# Recognizing a strand edge on L-sorbose 1-phosphate reductase

The exposed edge of a β-strand offers backbone hydrogen bonds that almost any other strand could satisfy. To be selective, a partner must also fit the surrounding nonpolar patches and accommodate the charges among them. This is the problem that a site on bacterial L-sorbose 1-phosphate reductase poses to a 68-residue minibinder. Every structure and verdict here comes from computation, with no affinity measured.

Target sequence: MQTTTALRLYGKRDLRLETFELPAMQDDEILARVVTDSLCLSSWKEANQGEDHKKVPDDVATNPIIIGHEFCGEIIAVGKKWQHKFHAGQRYVIQANLQLPDRPDCPGYSFPWIGGEATHVVIPNEVMEQDWFAFLGRRYLV

Starting binder: MKDKLILRIKYNDGSIVDYTYDADEVSVEQIKKIMADLFLNNPDIKTVKSMVYYPDSKDDEYRAFFDR

The predicted pose of the binder on its target:
């Protein structure tokens, strides 16, 4: 199991820096580390609004999310589904909102195991299936 | 290049301050706490960014993302 240290949002103005074990990576997910991240004004607005923010789940008090919606890093392990495209050591970029104007779910707002303010993340299948999802080796967005 | 960590603070007025650490002087956990404390307690800060260089990287791509 991979340990991570992450800034978790539990509610309005309730940010906690915690160390915990990430769930086991599923066959359709990727385990990665975070190399570059940013805390910006939109992250502060998110923290102030908590569960009232449209991208933050209503159950955030019991299922906290990791904040930080702009970050890049390096892949540690690749689930079987994605091994035909990606490999360990490959670099990636996550940019929330680029391809999903009508969906509330974004890394850094909506997910418990991925956000820029973490040392390590599990990238869920939903994020992996984004057409606009960028890998630095693929150079889609950078 | 040795493992380094750069903490960059951009203020609302456009000014930028960089702090550089050797990776063995400060942990990533400590930097995340410093970033959170700085951001939450300083209303003049627009962004706080950090980057870790890893040992064999000549990786202009990470640098370009960080400098963006």
């Amino acid at each position: 199991m991979q340990t991570t240290t992450a800034l978790r949002l539990y509610g309005k103005r309730d940010l906690r820096l915690e160390t915990f074990e990430l769930p086991a990576m599923q066959d359709d997910e990727i385990l990665a580390r975070v190399v570059t991240d940013s805390l910006c004004l939109s992250s502060w607005k998110e923290a102030n609004q908590g569960e009232d923010h449209k991208k933050v789940p209503d159950d955030v008090a019991t299922n906290p999310i990791i904040i930080g919606h702009e970050f890049c890093g390096e892949i540690i392990a690749v689930g079987k589904k994605w091994q035909h495209k990606f490999h360990a050591g490959q670099r990636y970029v996550i940019q929330a909102n680029l391809q999903l104007p009508d969906r509330p779910d974004c890394p850094g707002y909506s997910f418990p195991w991925i956000g820029g303010e973490a040392t390590h993340v599990v990238i869920p299948n939903e994020v992996m299936e984004q057409d606009w999802f960028a890998f630095l080796g693929r150079r889609y967005l950078v | 290049m040795k493992d380094k960590l750069i903490l960059r603070i951009k203020y609302n007025d456009g000014s930028i301050v960089d702090y550089t650490y050797d990776a063995d002087e400060v942990s990533v956990e400590q930097i995340k706490k410093i970033m959170a404390d700085l951001f939450l307690n300083n209303p003049d800060i627009k962004t706080v960014k950090s980057m870790v260089y890893y040992p064999d990287s000549k990786d202009d791509e990470y640098r370009a993302f960080f400098d963006r």

At the start, the binder's strand 3 pairs with the target's backbone at V35, D37 and L39. Binder helix 1 lies against target L7, L15, W44 and T119, and helix 2 against target C72, R91, V93 and L136. Each round alters the working design, the best so far, and is compared with it. All changes are in the binder.

## Round 1: V28F

V28F, in helix 1, is predicted to boost binding. Valine packs only against target T119, whereas phenylalanine also reaches T5 and A118. The larger ring probably covers more of their small methyl-bearing side chains. F28 enters the working design.

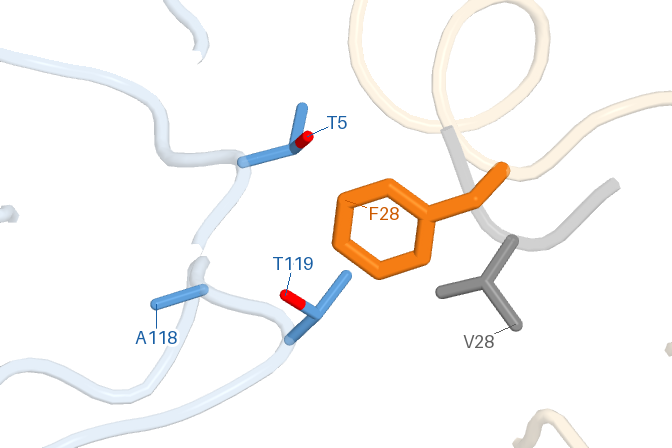
V28F beside target T5, A118 and T119, with the old side chain gray, the new one orange and target residues blue. Each close-up shows one of several predicted models, with close polar atoms joined by dashes; the text goes by what most predictions agree on, which may be fewer bonds.

## Round 2: F28K

With F28K at the same position, the modelled interaction gets weaker. The ring's packing against target T5, A118 and T119 gives way to glancing contact with V34 and T119. A slender, charged chain seems a poor substitute for a broad nonpolar face, and F28 stays.

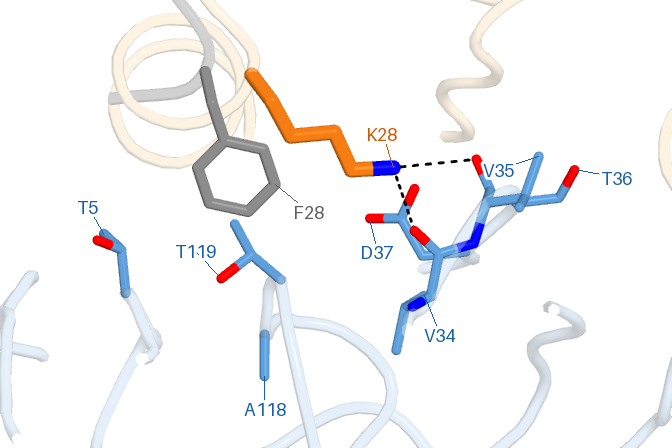
F28K with target T5, V34, A118 and T119.

## Round 3: F28L, Y53K and R68H

The combination of F28L, Y53K in strand 3 and R68H at the C-terminus ranks worse and is dropped. Leucine, like valine, packs only on target T119. K53 loses tyrosine's faint contact with target V35. H68 still rests on target Y140, but gives up arginine's hydrogen bond to it and the salt bridge to target E70. Any of these losses could contribute.

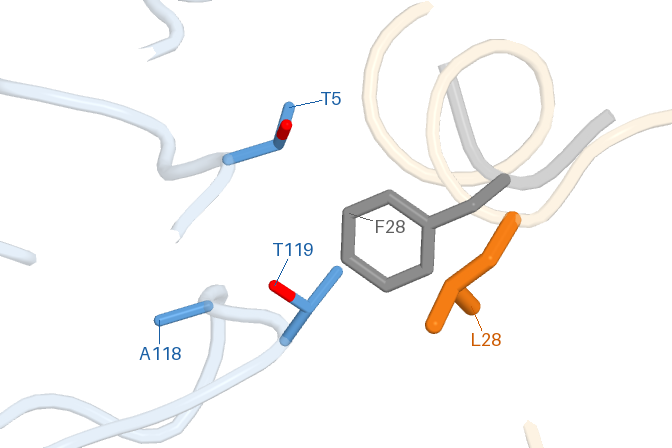
F28L with target T5, A118 and T119.

## Round 4: S50A

S50A, in strand 3, comes out far behind in the prediction. Alanine preserves the backbone pairing with target D37 but cannot make serine's side-chain hydrogen bond to it. The small hydroxyl probably matters because a carboxylate partly shielded from water needs donors. Serine is retained.

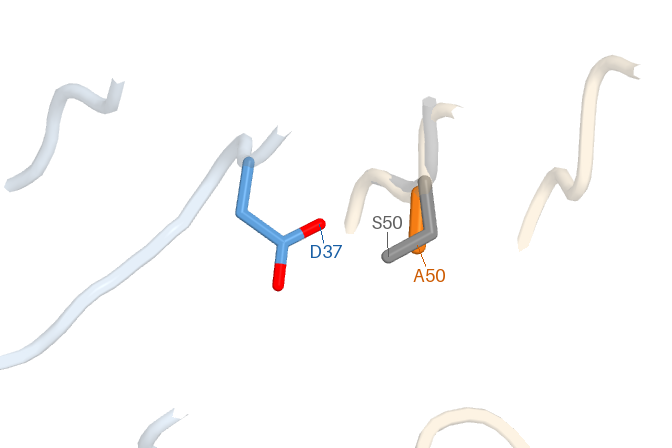
S50A with target D37.

## Round 5: V52I and S57E

Together, V52I in strand 3 and S57E in the following loop are predicted to bind better. Isoleucine keeps the backbone bond to target V35 and adds packing against it, while binder F28 gains contact with target V34 and V35. Neither serine nor glutamate at 57 has a steady partner here. A larger strand-friendly side chain is a plausible explanation, though the changes are not tested apart. Both are carried forward.

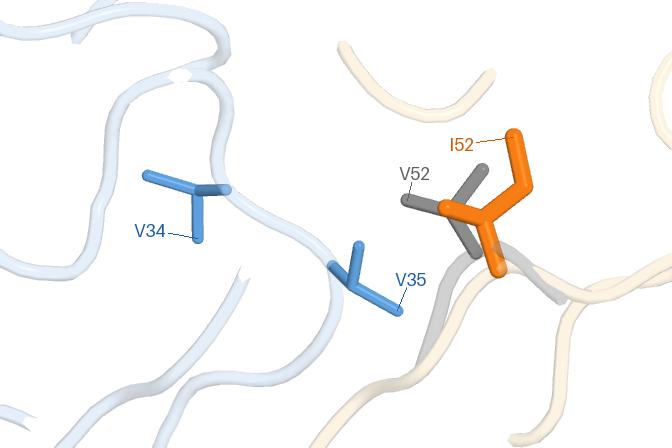
V52I with target V34 and V35.

## Round 6: T47Q, S50W and Y62H

T47Q and S50W in strand 3, with Y62H in helix 2, rank far worse. Q47 trades packing on target C40 for packing and a hydrogen bond at S38. W50 spreads across target V34 to D37 and bonds to E117, but loses the side-chain bond to D37. H62 keeps tyrosine's partners, including target C72 and R91. The missing hydroxyl is a suspect, given round 4, although blame cannot be assigned. None is kept.

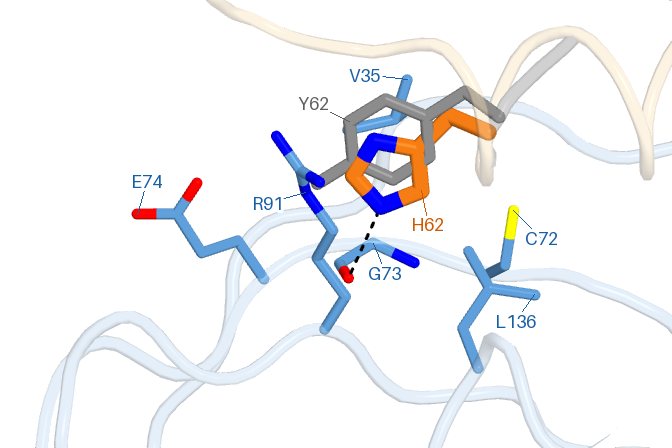
Y62H with target V35, C72, G73, R91 and L136.

## Round 7: A23S, K58D and E61D

The loop changes A23S and K58D, joined by E61D in helix 2, are predicted to diminish binding. Position 23 stays away from the target. D58 gains a backbone hydrogen bond to target R91, which lysine only grazes, and D61 retains glutamate's salt bridge to R91. These contacts do not explain the decline, though binder F28 also loses its packing on target V34 and V35. The set is discarded.

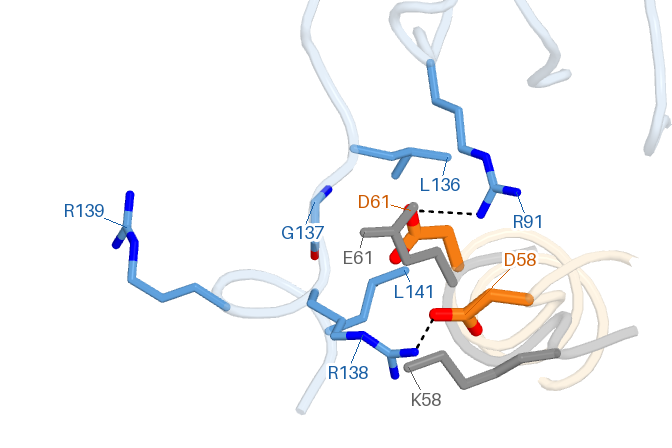
E61D and K58D with target R91, L136 and G137.

## Round 8: E29N and Y62N

Pairing E29N in helix 1 with Y62N in helix 2 ranks far worse, and no reliable bound arrangement emerges. In the working design, which stands, E29 rests on target T5 and T119, while Y62 packs against target V35, C72, G73, R91 and L136. A short polar amide probably cannot replace that ring, but E29N may share responsibility.

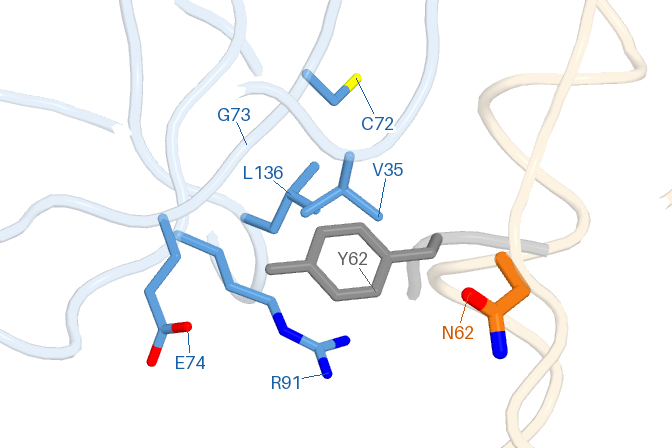
Y62N with target V35, C72, G73, R91 and L136.

## Round 9: K58E

On its own, the loop change K58E comes out behind in the prediction. Like aspartate, glutamate gains a backbone hydrogen bond to target R91 without forming a salt bridge, and binder F28 again loses target V34 and V35. Why the charge reversal is unfavorable remains unclear. K58 stays.

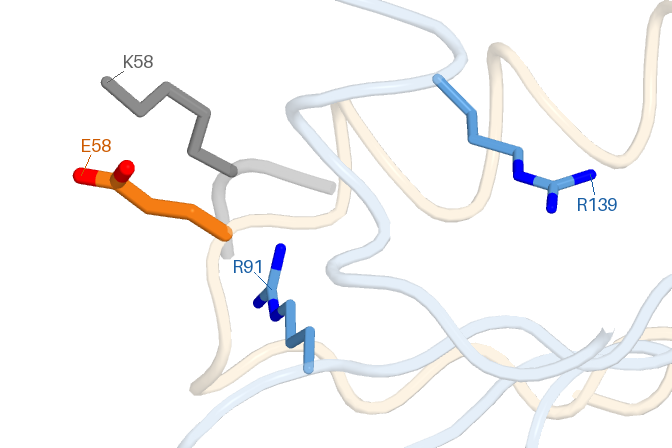
K58E with target R91 and R139.

## Round 10: E29N, F39N and L40S

The modelled interaction gets much weaker with E29N, F39N and L40S, all in helix 1. N29 keeps target T5 but loses T119. Of phenylalanine's partners, target L39, C40, S43 and W44, N39 retains only L39. S40 loses both the packing on target L15 and a backbone bond to R13. Small polar groups probably leave this largely nonpolar patch poorly covered, and all three are rejected.

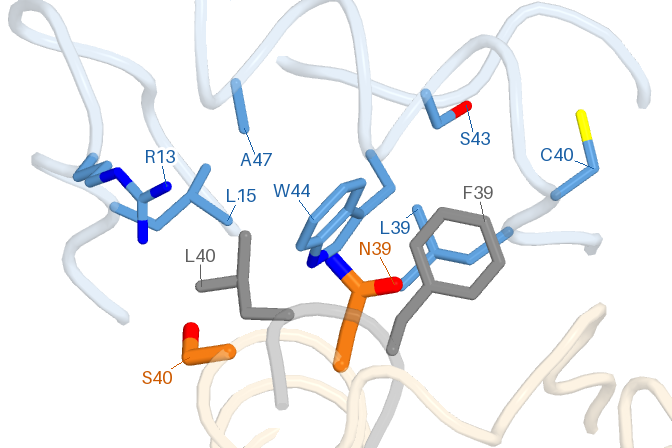
F39N and L40S with target R13, L15, L39, C40 and W44.

## Round 11: A36G, L40M and F65Y

A36G and L40M in helix 1, plus F65Y in helix 2, come out ahead in the prediction. Glycine gives up most of alanine's contact with target L7. Methionine keeps target L15 and extends its packing to R13 and A47. Y65 stays on target T36, C72, V93 and L136, exchanging E70 and F71 for Y140. Methionine's longer reach may help, but no change is isolated. All three join the working design.

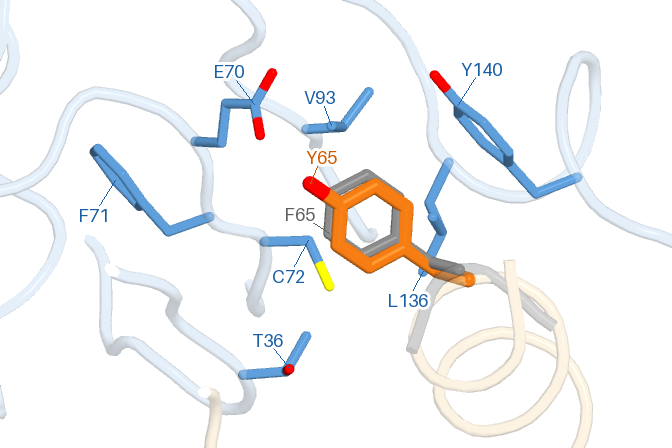
F65Y with target T36, E70, F71, C72, V93, L136 and Y140.

## Round 12: K46F

K46F, in strand 3, is predicted to bind worse. Both side chains merely skim target L39, C40 and L41, so the ring adds nonpolar surface with little to bury it against. The local contacts offer no clear cause for the drop, and lysine remains.

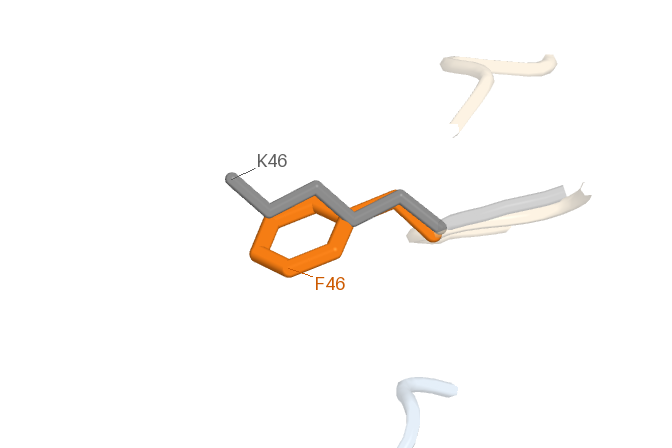
K46F, with no target residue close enough to be drawn.

## Round 13: V48D

V48D, also in strand 3, ranks far worse and yields no trustworthy docking. V48 pairs with the backbone of target L39. Aspartate favors strands much less and would put a charge near that leucine, either of which could upset the pairing. Valine is kept.

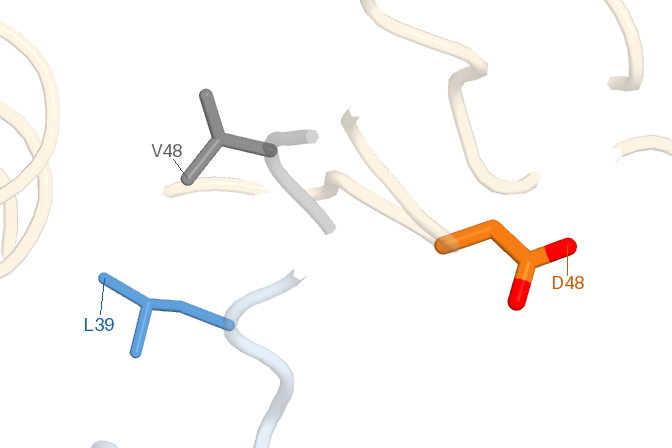
V48D, laid onto the earlier design's pose, with target L39.

## Round 14: F39Y and D60M

F39Y in helix 1 and D60M in helix 2 come out far behind in the prediction, with the binder's placement left uncertain. F39 packs on target L39, C40 and W44, whereas D60 only brushes target R91 and L141. An added hydroxyl might crowd the first site or lack a partner there, but D60M could also be responsible. Neither is adopted.

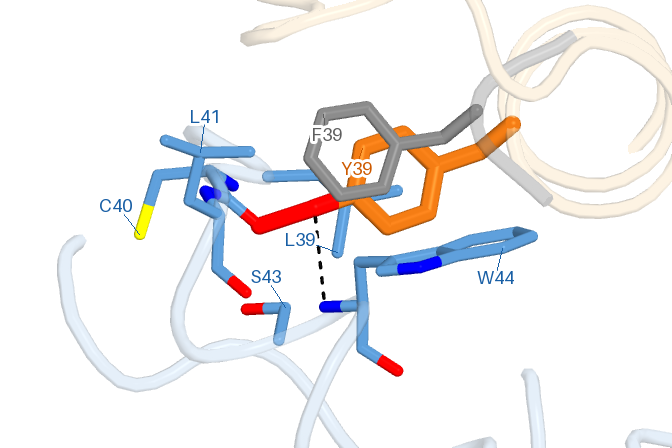
F39Y with target L39, C40, S43 and W44.

## Round 15: F39M

With F39M in helix 1, the modelled interaction gets stronger. Methionine holds on to target L39 and W44 and touches S43 in place of C40. The partners change little, so the gain may reflect a flexible nonpolar chain fitting more closely than a rigid ring. M39 is carried forward.

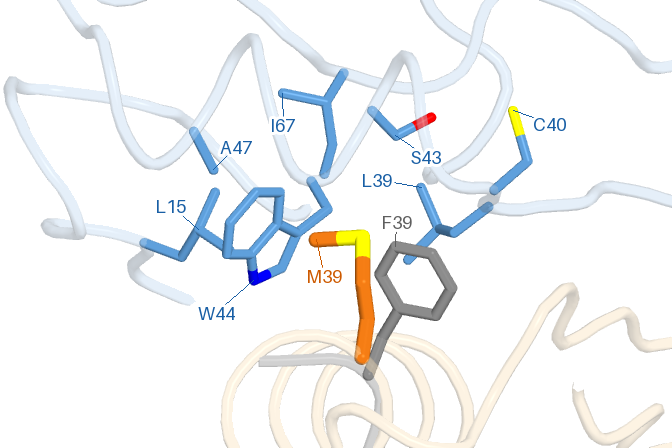
F39M with target L39, C40, S43 and W44.

## Round 16: D60S

D60S, in helix 2, is predicted to diminish binding. Serine loses aspartate's marginal contact with target R91, and binder Y62 loses its hydrogen bond to that arginine. The nearby negative charge may help position R91, so D60 stays.

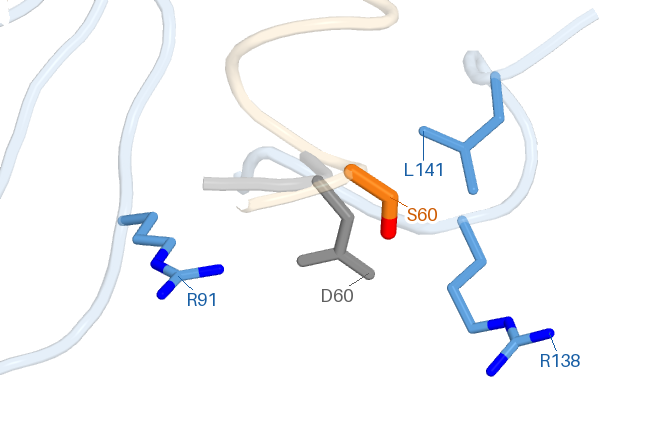
D60S with target R91, R138 and L141.

## The resulting design

The best design is that of round 15, carrying V28F, A36G, F39M, L40M, V52I, S57E and F65Y. It ranks far better than the start, and its interface is predicted with confidence.

Final binder: MKDKLILRIKYNDGSIVDYTYDADEVSFEQIKKIMGDLMMNNPDIKTVKSMIYYPDEKDDEYRAYFDR

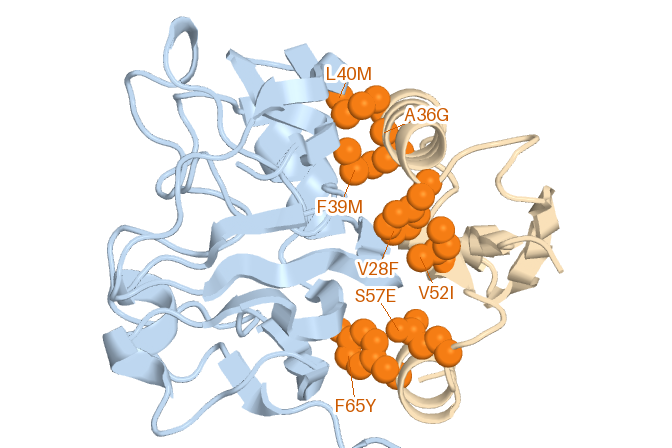
The final complex, with the target pale blue, the binder pale orange and side chains that differ from the start as orange spheres.

## What this target asks of a binder

The predictions favor an intact strand pairing through binder positions 48, 50 and 52. Position 48 suits valine and position 50 a small hydroxyl for target D37. Isoleucine at 52 packs on target V35, though its support comes from a paired change.

In helix 1, they favor phenylalanine at 28, near target T119, and methionine at 39, against target L39 and W44, with a long nonpolar chain also plausible at 40. Binder K32 keeps its salt bridge to target D37. In helix 2, the best model places aromatic rings at 62 and 65 over target C72 and L136, with binder D60 and E61 near target R91.

The predictions argue against a charge at 28 or 48, removing the hydroxyl at 50, an acid at 58 and a ring at the peripheral position 46. Less certainly, since these changes come in groups, they also disfavor small polar residues at 39, 40 and 62.